Biochemist: What surface of the target does this binder cover?

Structural biologist: A mostly helical patch on 2'-deoxynucleoside 5'-phosphate N-hydrolase 1 from Caniformia, where glycines and alanines lie among larger hydrophobic side chains and a few charged ones. Every structure and binding outcome we discuss is a computed prediction, with no experimental measurement behind it.

Biochemist: The target sequence is: MAAAAAGARESGEPGQPGQPGRRALYFCGSVRGGREDRALYGRIVSRLRRFGAVLTEHVAAAELGARVVVAEVTQPSLGVGYELGRAVALNKRILCLFRPQSGRVLSAMIRGAADGSRFQVLDYEEGEVEAMLDRYFEGDLP

The starting design, a 90-residue minibinder, is: GEEELAALVKSGTPEEIEEGFVELFTALEKGEADESAFDPLVEAALLVFDRYKEAGDEEKARAFEAMLEEKRRKEPKALELVLAVVRRRR

A model of the two together, with the target as the first chain:
Amino acid sequence: MAAAAAGARESGEPGQPGQPGRRALYFCGSVRGGREDRALYGRIVSRLRRFGAVLTEHVAAAELGARVVVAEVTQPSLGVGYELGRAVALNKRILCLFRPQSGRVLSAMIRGAADGSRFQVLDYEEGEVEAMLDRYFEGDLP
Amino acid sequence: GEEELAALVKSGTPEEIEEGFVELFTALEKGEADESAFDPLVEAALLVFDRYKEAGDEEKARAFEAMLEEKRRKEPKALELVLAVVRRRR
Repeated sequence: MAAAAAGARESGEPGQPGQPGRRALYFCGSVRGGREDRALYGRIVSRLRRFGAVLTEHVAAAELGARVVVAEVTQPSLGVGYELGRAVALNKRILCLFRPQSGRVLSAMIRGAADGSRFQVLDYEEGEVEAMLDRYFEGDLP
Repeated sequence: GEEELAALVKSGTPEEIEEGFVELFTALEKGEADESAFDPLVEAALLVFDRYKEAGDEEKARAFEAMLEEKRRKEPKALELVLAVVRRRR
């Protein structure tokens, strides 16, 4: 099962599941990435916390409760693909983040799943990921 | 194998691509192929389903979806997203 290195967040942060007004986000990314990828995942998770509690360890109840599933898909990963398949089946909003400057090609699995609506794939450059996340979630205000 | 399926995806009929998909998936189940087979399998599966739907061949599209459901039970990591997408496009 693919999971980001960042663990589940402790209670008390704004946007925790079960708190009025905000629901959790679920983040996943390839465990096969190098040190640079893990640092980038940490930046993504840190920024996502502005929009909800961020869960990164798979727990069935957490995935069911997440309002958006965010996946970093630059490094192909069967585990991320599995999580995305479950997210589609649960009718979740899905944001996939792809970094073309990596030199990798977006996997056929993710390319085939994208629909521009509930399953979005957005290209980003490393230095712009926070701004892109702000823009994506701008329309999600309560 | 894997190279054969990639060639079929580019130039084969949907039936030929489906046959290549089944052969490669079977090799994966037997341990005769490794994780590198998953991307070609996914690409082939999506293409076969789309081609049957485009041709209006609903019987073949449904049969292929059913086969994917059966195989997903054995290889959920490889096929969970593909099946979810196929079901959405049904």

How do they meet?

Structural biologist: Through the binder's third and fifth helices. Each trial changes the binder and is compared with the parent, meaning the best design so far.

Biochemist: Take Ala78→Val, in helix 5, where the alanine only grazes target Leu78.

Structural biologist: Predicted affinity is about the same, so the parent stays. Valine brushes target Met109 instead, apparently trading one marginal contact for another.

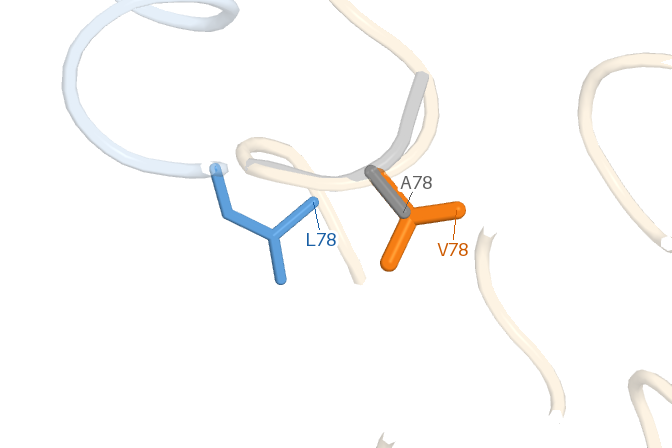
Ala78→Val near target Leu78, with the old side chain gray, the new one orange and the target blue. These views use one predicted model apiece and draw its polar contacts as dashes; the text counts only contacts that most of the models share.

Biochemist: Leu81, on the same helix, lies against target Leu84, Gly85, Met109 and Ala113. What does Leu81→Gly do?

Structural biologist: It ranks far worse, with no reliable placement of the binder. Glycine probably empties a hydrophobic site and may also loosen the helix.

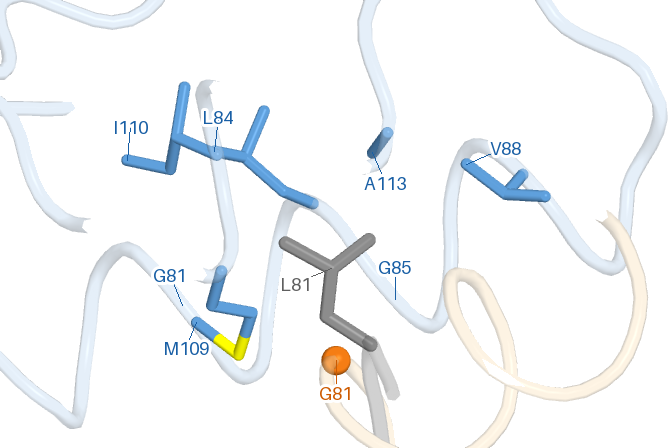
Leu81→Gly among target Leu84, Gly85, Met109 and Ala113.

Biochemist: And Arg89→Asn? That arginine, near the end of helix 5, hydrogen-bonds to the backbone of target Gly112.

Structural biologist: The variant is predicted to bind more tightly and becomes the parent. Asn89 makes no lasting target contact, but binder Arg88 now rests against target Asp115. Removing a neighboring positive charge may help Arg88 settle.

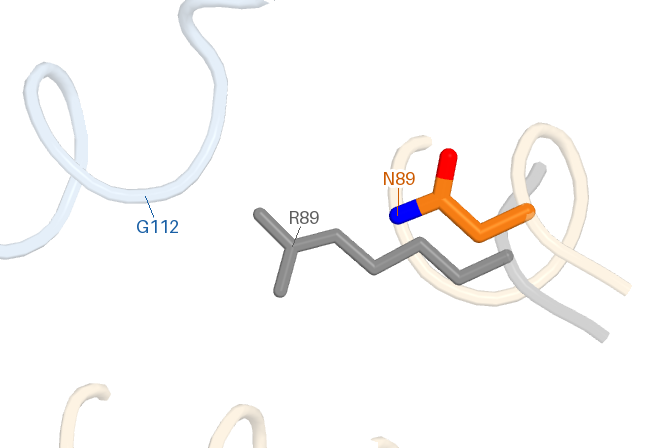
Arg89→Asn beside target Gly112.

Biochemist: What about Asp39→Arg + Glu80→Phe? Asp39, in helix 3, skims target Ala108, while Glu80, in helix 5, covers target Tyr82 and Gly85.

Structural biologist: Predicted affinity is far lower, and no convincing complex forms. The pair removes two negative charges and adds bulk, so either change could be responsible.

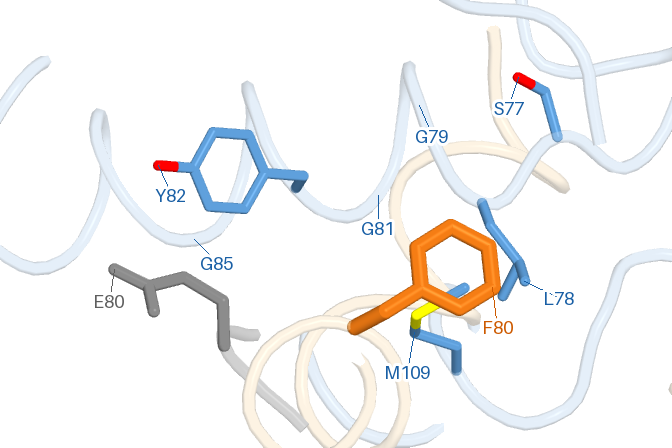
Glu80→Phe laid onto the parent's pose, near target Leu78, Tyr82 and Gly85.

Biochemist: Val42, in helix 3, touches target Met109. How does Val42→Lys + Glu80→Tyr fare, again replacing the glutamate over target Tyr82?

Structural biologist: It comes out far behind in the prediction, with the binder's position uncertain. Lysine may bring charge into a greasy contact, or tyrosine may crowd the target helix.

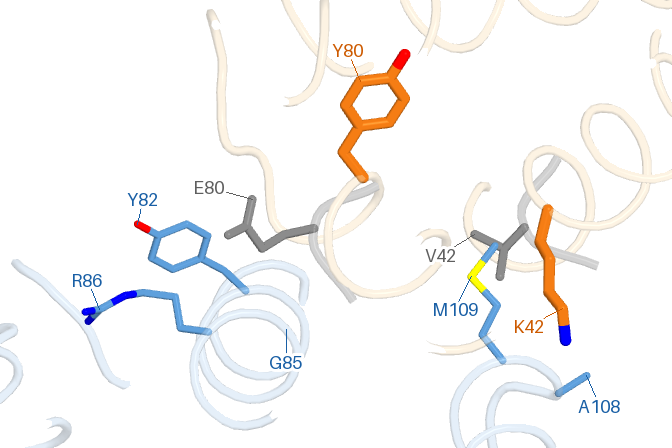
Val42→Lys + Glu80→Tyr with target Tyr82, Gly85, Arg86 and Met109.

Biochemist: In this parent, Leu81 reaches target Val88 as well as its original partners. What happens with Leu81→Phe?

Structural biologist: It is predicted to bind more weakly. The ring gains target Ile110 and Phe119 but leaves Val88, while binder Glu35 meets target Leu78 and binder Asp39 hydrogen-bonds to target Ser107. However, binder Leu46, Val85 and Arg88 lose their packing against target Gly112, Ala113 and Asp115, respectively. The larger ring seems to gain its contacts at its neighbors' expense.

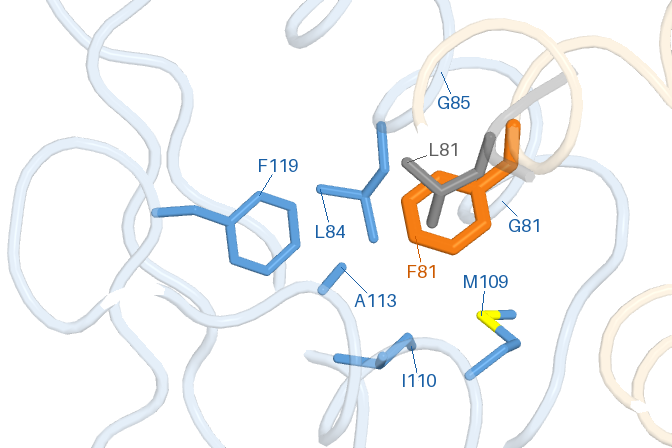
Leu81→Phe among target Leu84, Met109, Ile110 and Phe119.

Biochemist: Lys77, in helix 5, leans on target Tyr82. What of Lys77→Met?

Structural biologist: That is computed to be strongly unfavorable, leaving no dependable pose. Methionine usually suits an aromatic neighbor, so the contacts don't explain it.

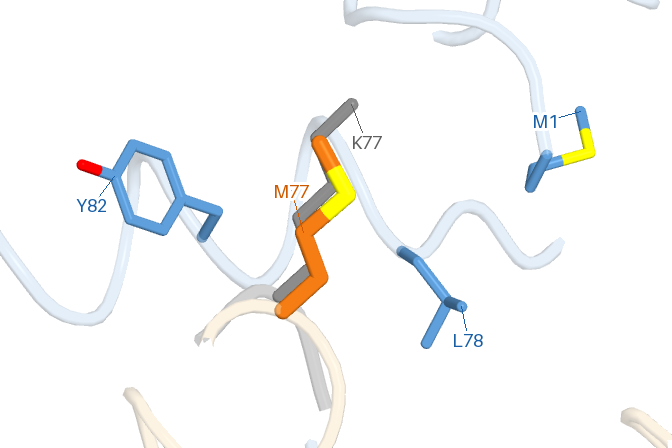
Lys77→Met laid onto the parent's pose, near target Leu78 and Tyr82.

Biochemist: And Pro76→Lys + Glu80→Gln? Pro76, early in helix 5, just reaches target Tyr82, which Glu80 also contacts.

Structural biologist: The pair ranks far worse, and the binder cannot be placed with confidence. Glutamine keeps roughly glutamate's shape, so the cause may be the more positive charge near target Arg86, or the loss of proline's rigidity.

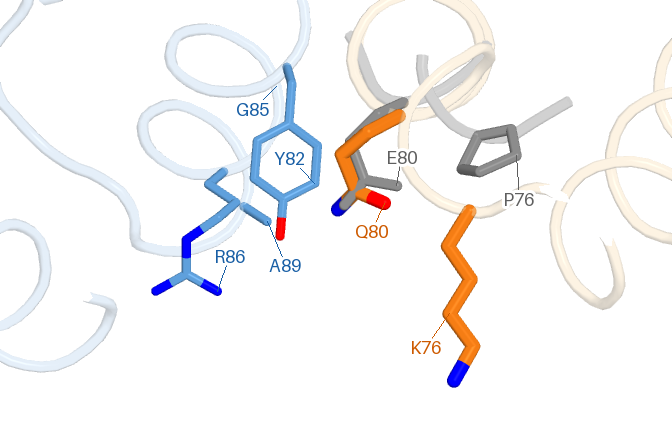
Pro76→Lys + Glu80→Gln with target Tyr82, Gly85 and Arg86.

Biochemist: How about Ala78→Ile + Glu80→Phe? Here Ala78 lightly touches target Leu78 and Met109, and Glu80 still covers target Tyr82 and Gly85.

Structural biologist: Predicted affinity is much lower, with no clear docking. Every variant replacing Glu80 has done badly, which suggests the glutamate matters, though each carries a second change.

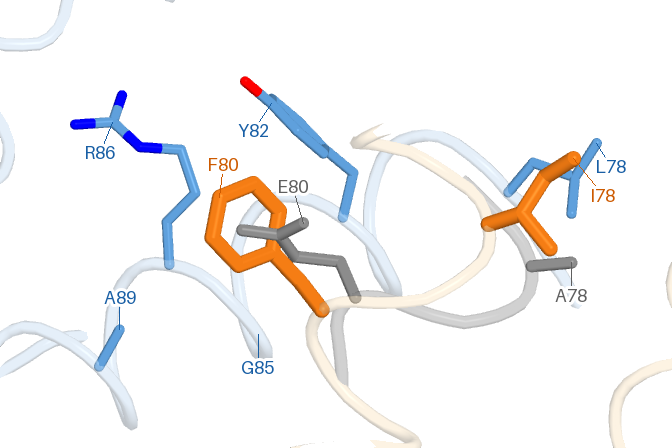
Ala78→Ile + Glu80→Phe with target Leu78, Tyr82 and Gly85.

Biochemist: Back at Leu81, nestled among target Leu84, Val88 and Met109, what follows from Leu81→Asn?

Structural biologist: The variant is predicted to bind far more weakly and finds no well-defined position. Asparagine is close to leucine in size, but its amide probably lacks hydrogen-bond partners in this nonpolar hollow. Filling the space seems not to be enough.

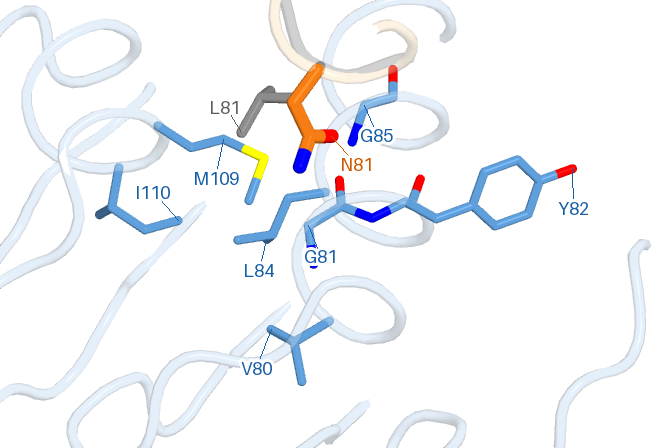
Leu81→Asn laid onto the parent's pose, among target Leu84, Gly85, Met109 and Ile110.

Biochemist: Glu43, in helix 3, sits against target Ala108. What does Glu43→Lys give?

Structural biologist: It ranks about level, and the parent is kept. Lysine touches the same alanine, so the sign of the charge seems to matter little here.

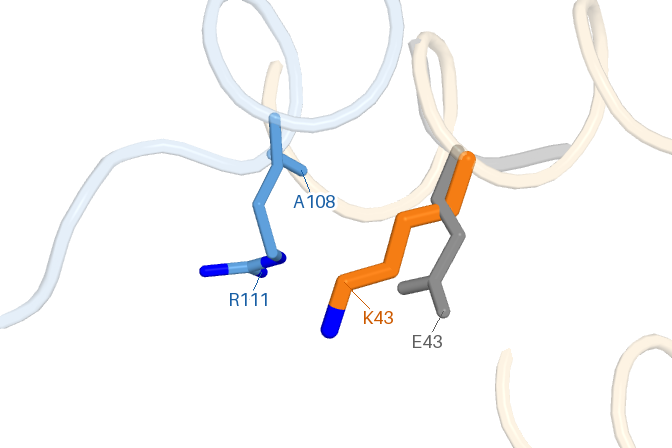
Glu43→Lys beside target Ala108 and Arg111.

Biochemist: Now consider Glu43→Lys + Arg88→Trp. Glu43 has that contact with target Ala108. Arg88, in helix 5, lies along target Val88, hydrogen-bonds to the backbone of target Ala113 and forms a salt bridge with target Asp115.

Structural biologist: The combination comes out far behind in the prediction, without a trustworthy pose. Since Glu43→Lys alone is neutral, tryptophan is the likely cause. Its rigid, uncharged ring cannot reproduce the salt bridge.

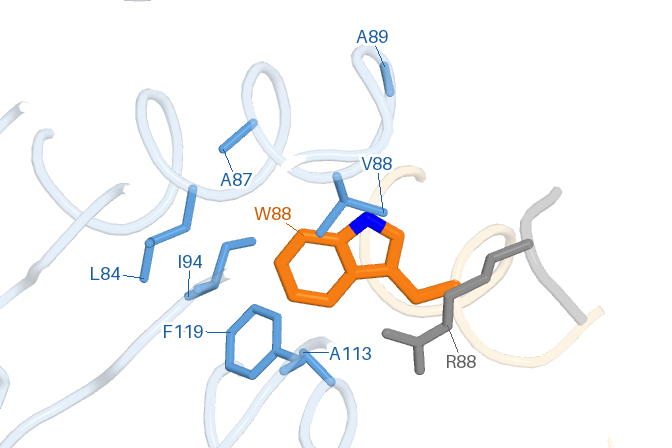
Arg88→Trp laid onto the parent's pose, near target Val88, Ala113 and Phe119.

Biochemist: Val85, also in helix 5, meets target Ala113. What is the effect of Val85→Ile?

Structural biologist: It is computed to be highly unfavorable, and the arrangement of the complex becomes uncertain. Isoleucine adds only one carbon, so there may be very little spare room against that alanine.

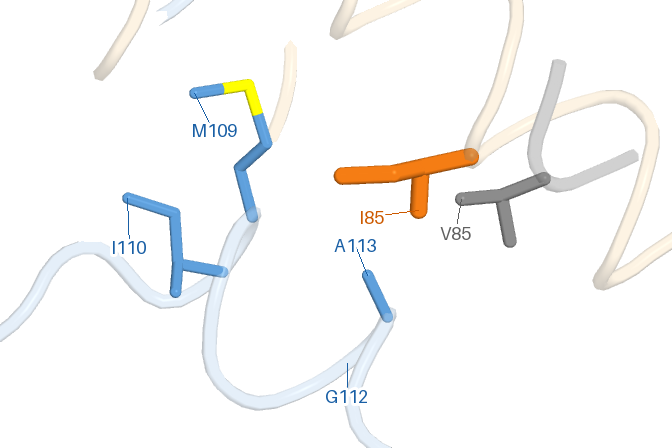
Val85→Ile near target Met109, Gly112 and Ala113.

Biochemist: What about Val42→Gly + Lys77→Met, replacing the valine on target Met109 and the lysine on target Tyr82?

Structural biologist: Predicted affinity is higher, and both changes join Asn89 in the new parent. Met77 spans target Leu78 and Tyr82, while Gly42 hardly reaches target Met109. Binder Glu35 gains contact with target Leu78, and binder Asp39 hydrogen-bonds to target Ser107. Lys77→Met alone ranks far worse on the same parent, so its effect depends on position 42. Removing the valine may let the helices sit differently and bring methionine onto a hydrophobic patch, though glycine's effect by itself is unknown.

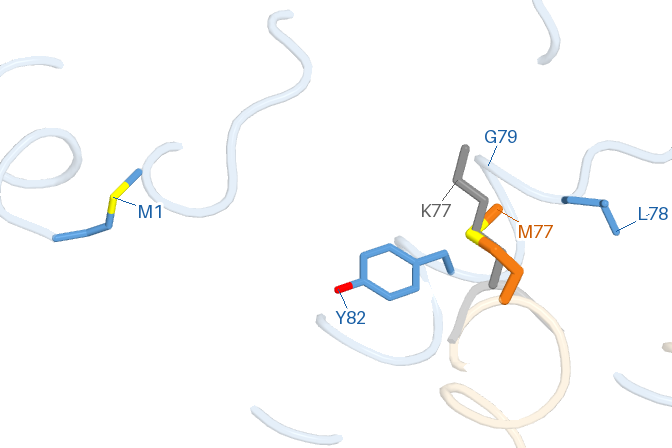
Lys77→Met with target Leu78, Gly79 and Tyr82.

Biochemist: From that parent, how does Ala33→Val + Leu81→Phe do? Ala33 is in a loop with no persistent target contact, and Leu81 touches target Leu84, Gly85, Met109 and Ala113.

Structural biologist: It ranks worse. Val33 finds no steady partner either, and Phe81 again adds target Ile110 and Phe119. The resemblance to Leu81→Phe alone points to the ring: reaching more residues need not mean fitting better.

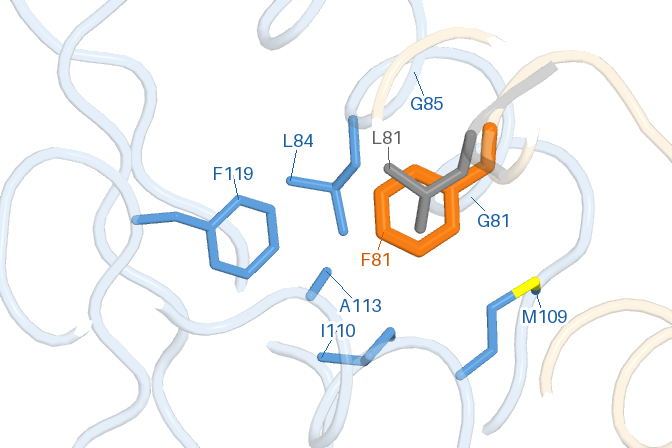
Leu81→Phe with target Leu84, Ile110, Ala113 and Phe119.

Biochemist: And Leu81→Phe + Asn89→Arg? The leucine has those same partners, and Asn89, which has none, returns to the starting residue.

Structural biologist: That pair is predicted to bind much more weakly. Phe81 reaches target Ile110 and Phe119 as before, and Arg89 hydrogen-bonds to the backbone of target Gly112 and Ala113. Binder Arg88 adds hydrogen bonds to target Asn91 and the backbone of target Val88. But binder Glu80 comes off target Tyr82 and Gly85, and binder Leu46 off target Met109. The end of helix 5 may be drawn in at the cost of packing elsewhere.

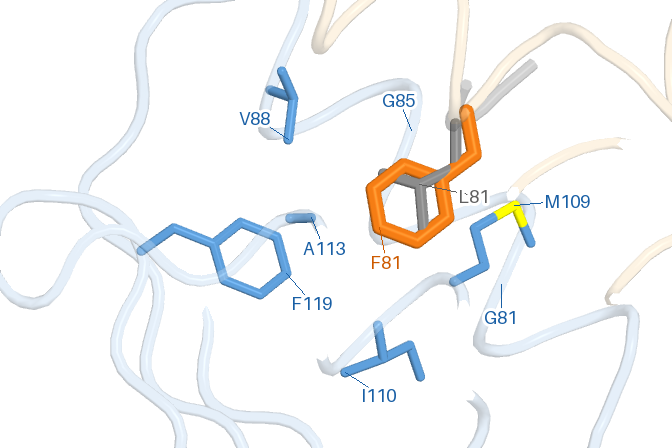
Leu81→Phe among target Val88, Met109, Ile110 and Phe119.

Biochemist: In the parent, Asp39 hydrogen-bonds to target Ser107 and the backbone of target Ala108 and Met109, while Leu81 fills its usual hollow. What does Asp39→Glu + Leu81→Ile do?

Structural biologist: Predicted affinity is far lower, with no settled placement. Both changes preserve chemistry but alter shape. The longer glutamate may overshoot the hydrogen bonds, or isoleucine's branch near the backbone may fit poorly; this trial cannot separate them.

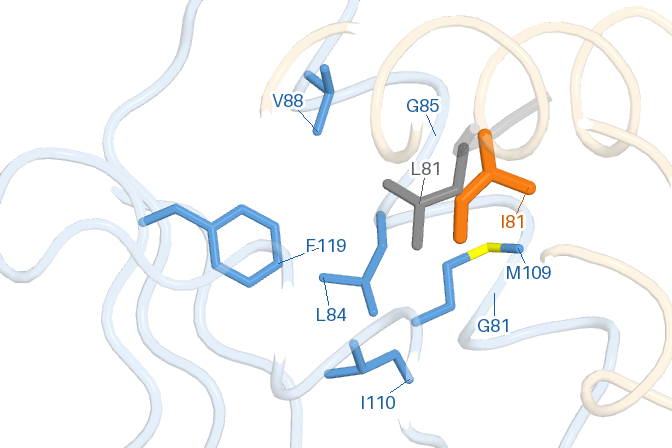
Leu81→Ile among target Leu84, Gly85, Val88 and Met109.

Biochemist: Take Pro76→Met + Arg88→Trp. The proline grazes target Tyr82, and the arginine still engages target Val88, Ala113 and Asp115.

Structural biologist: It ranks far worse, and the docking is unreliable. Losing arginine's salt bridge and backbone hydrogen bond would account for both Trp88 variants, although replacing the proline may contribute here.

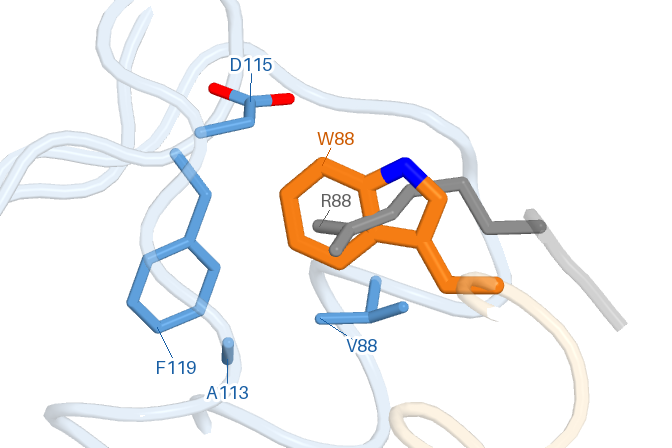
Arg88→Trp with target Val88, Ala113, Asp115 and Phe119.

Biochemist: How does Glu43→Gln + Leu46→Trp fare? Both are in helix 3, with Glu43 against target Ala108 and Leu46 against target Met109 and Gly112.

Structural biologist: It comes out ahead in the prediction and becomes the parent. Trp46 covers target Met109, Gly112 and Ala113, while Gln43 only skims target Ala108 and Met109. Binder Pro76 closes onto target Tyr82, though binder Asp39 and Val82 lose packing against target Ser107 and Met109, respectively. A broad ring plausibly suits the flat surface left by glycine and alanine, but neither change is tested alone.

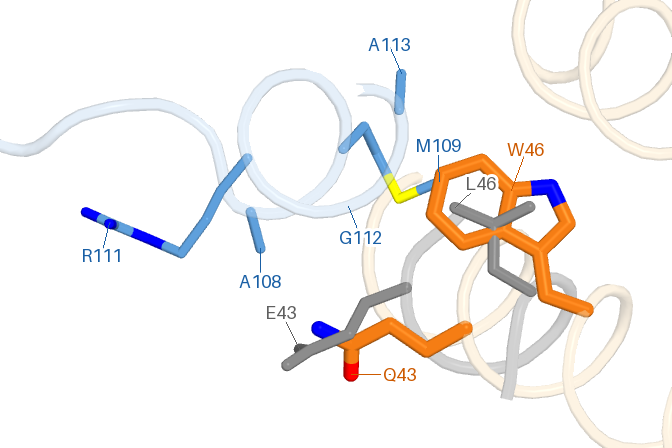
Glu43→Gln + Leu46→Trp with target Ala108, Met109, Gly112 and Ala113.

Biochemist: Which design is best overall?

Structural biologist: That one, carrying Val42→Gly + Glu43→Gln + Leu46→Trp + Lys77→Met + Arg89→Asn. It ranks far better than the start, and its interface is predicted with confidence.

Its sequence is: GEEELAALVKSGTPEEIEEGFVELFTALEKGEADESAFDPLGQAAWLVFDRYKEAGDEEKARAFEAMLEEKRRKEPMALELVLAVVRRNR

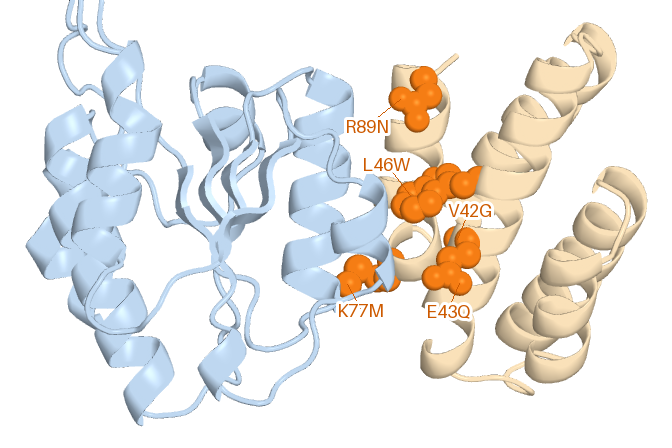
The final complex, with the target pale blue, the binder pale orange and the side chains that differ from the start as orange spheres.

Biochemist: So what does this target want from a binder?

Structural biologist: The predictions favor a closely fitted hydrophobic center with charged residues at its edges. On binder helix 5, that means leucine at 81 between target Leu84 and Met109, with compact Ala84 and Val85 alongside. They also favor keeping arginine at 88 for target Asp115 and the Ala113 backbone, and probably glutamate at 80 by target Tyr82 and Arg86. At binder position 89, asparagine is preferred to arginine despite making less contact.

On binder helix 3, Glu35 and Phe38 cover target Leu78. Tryptophan at 46, over target Gly112, is favored in company with Gln43. Glycine at 42 is favored together with methionine at 77, which lies across target Leu78 and Tyr82.

The predictions disfavor a tiny, polar or aromatic residue at binder position 81, extra bulk at 85, and Met77 while Val42 remains. Aromatic rings at 80 or 88 also look best avoided, though that evidence comes from paired changes.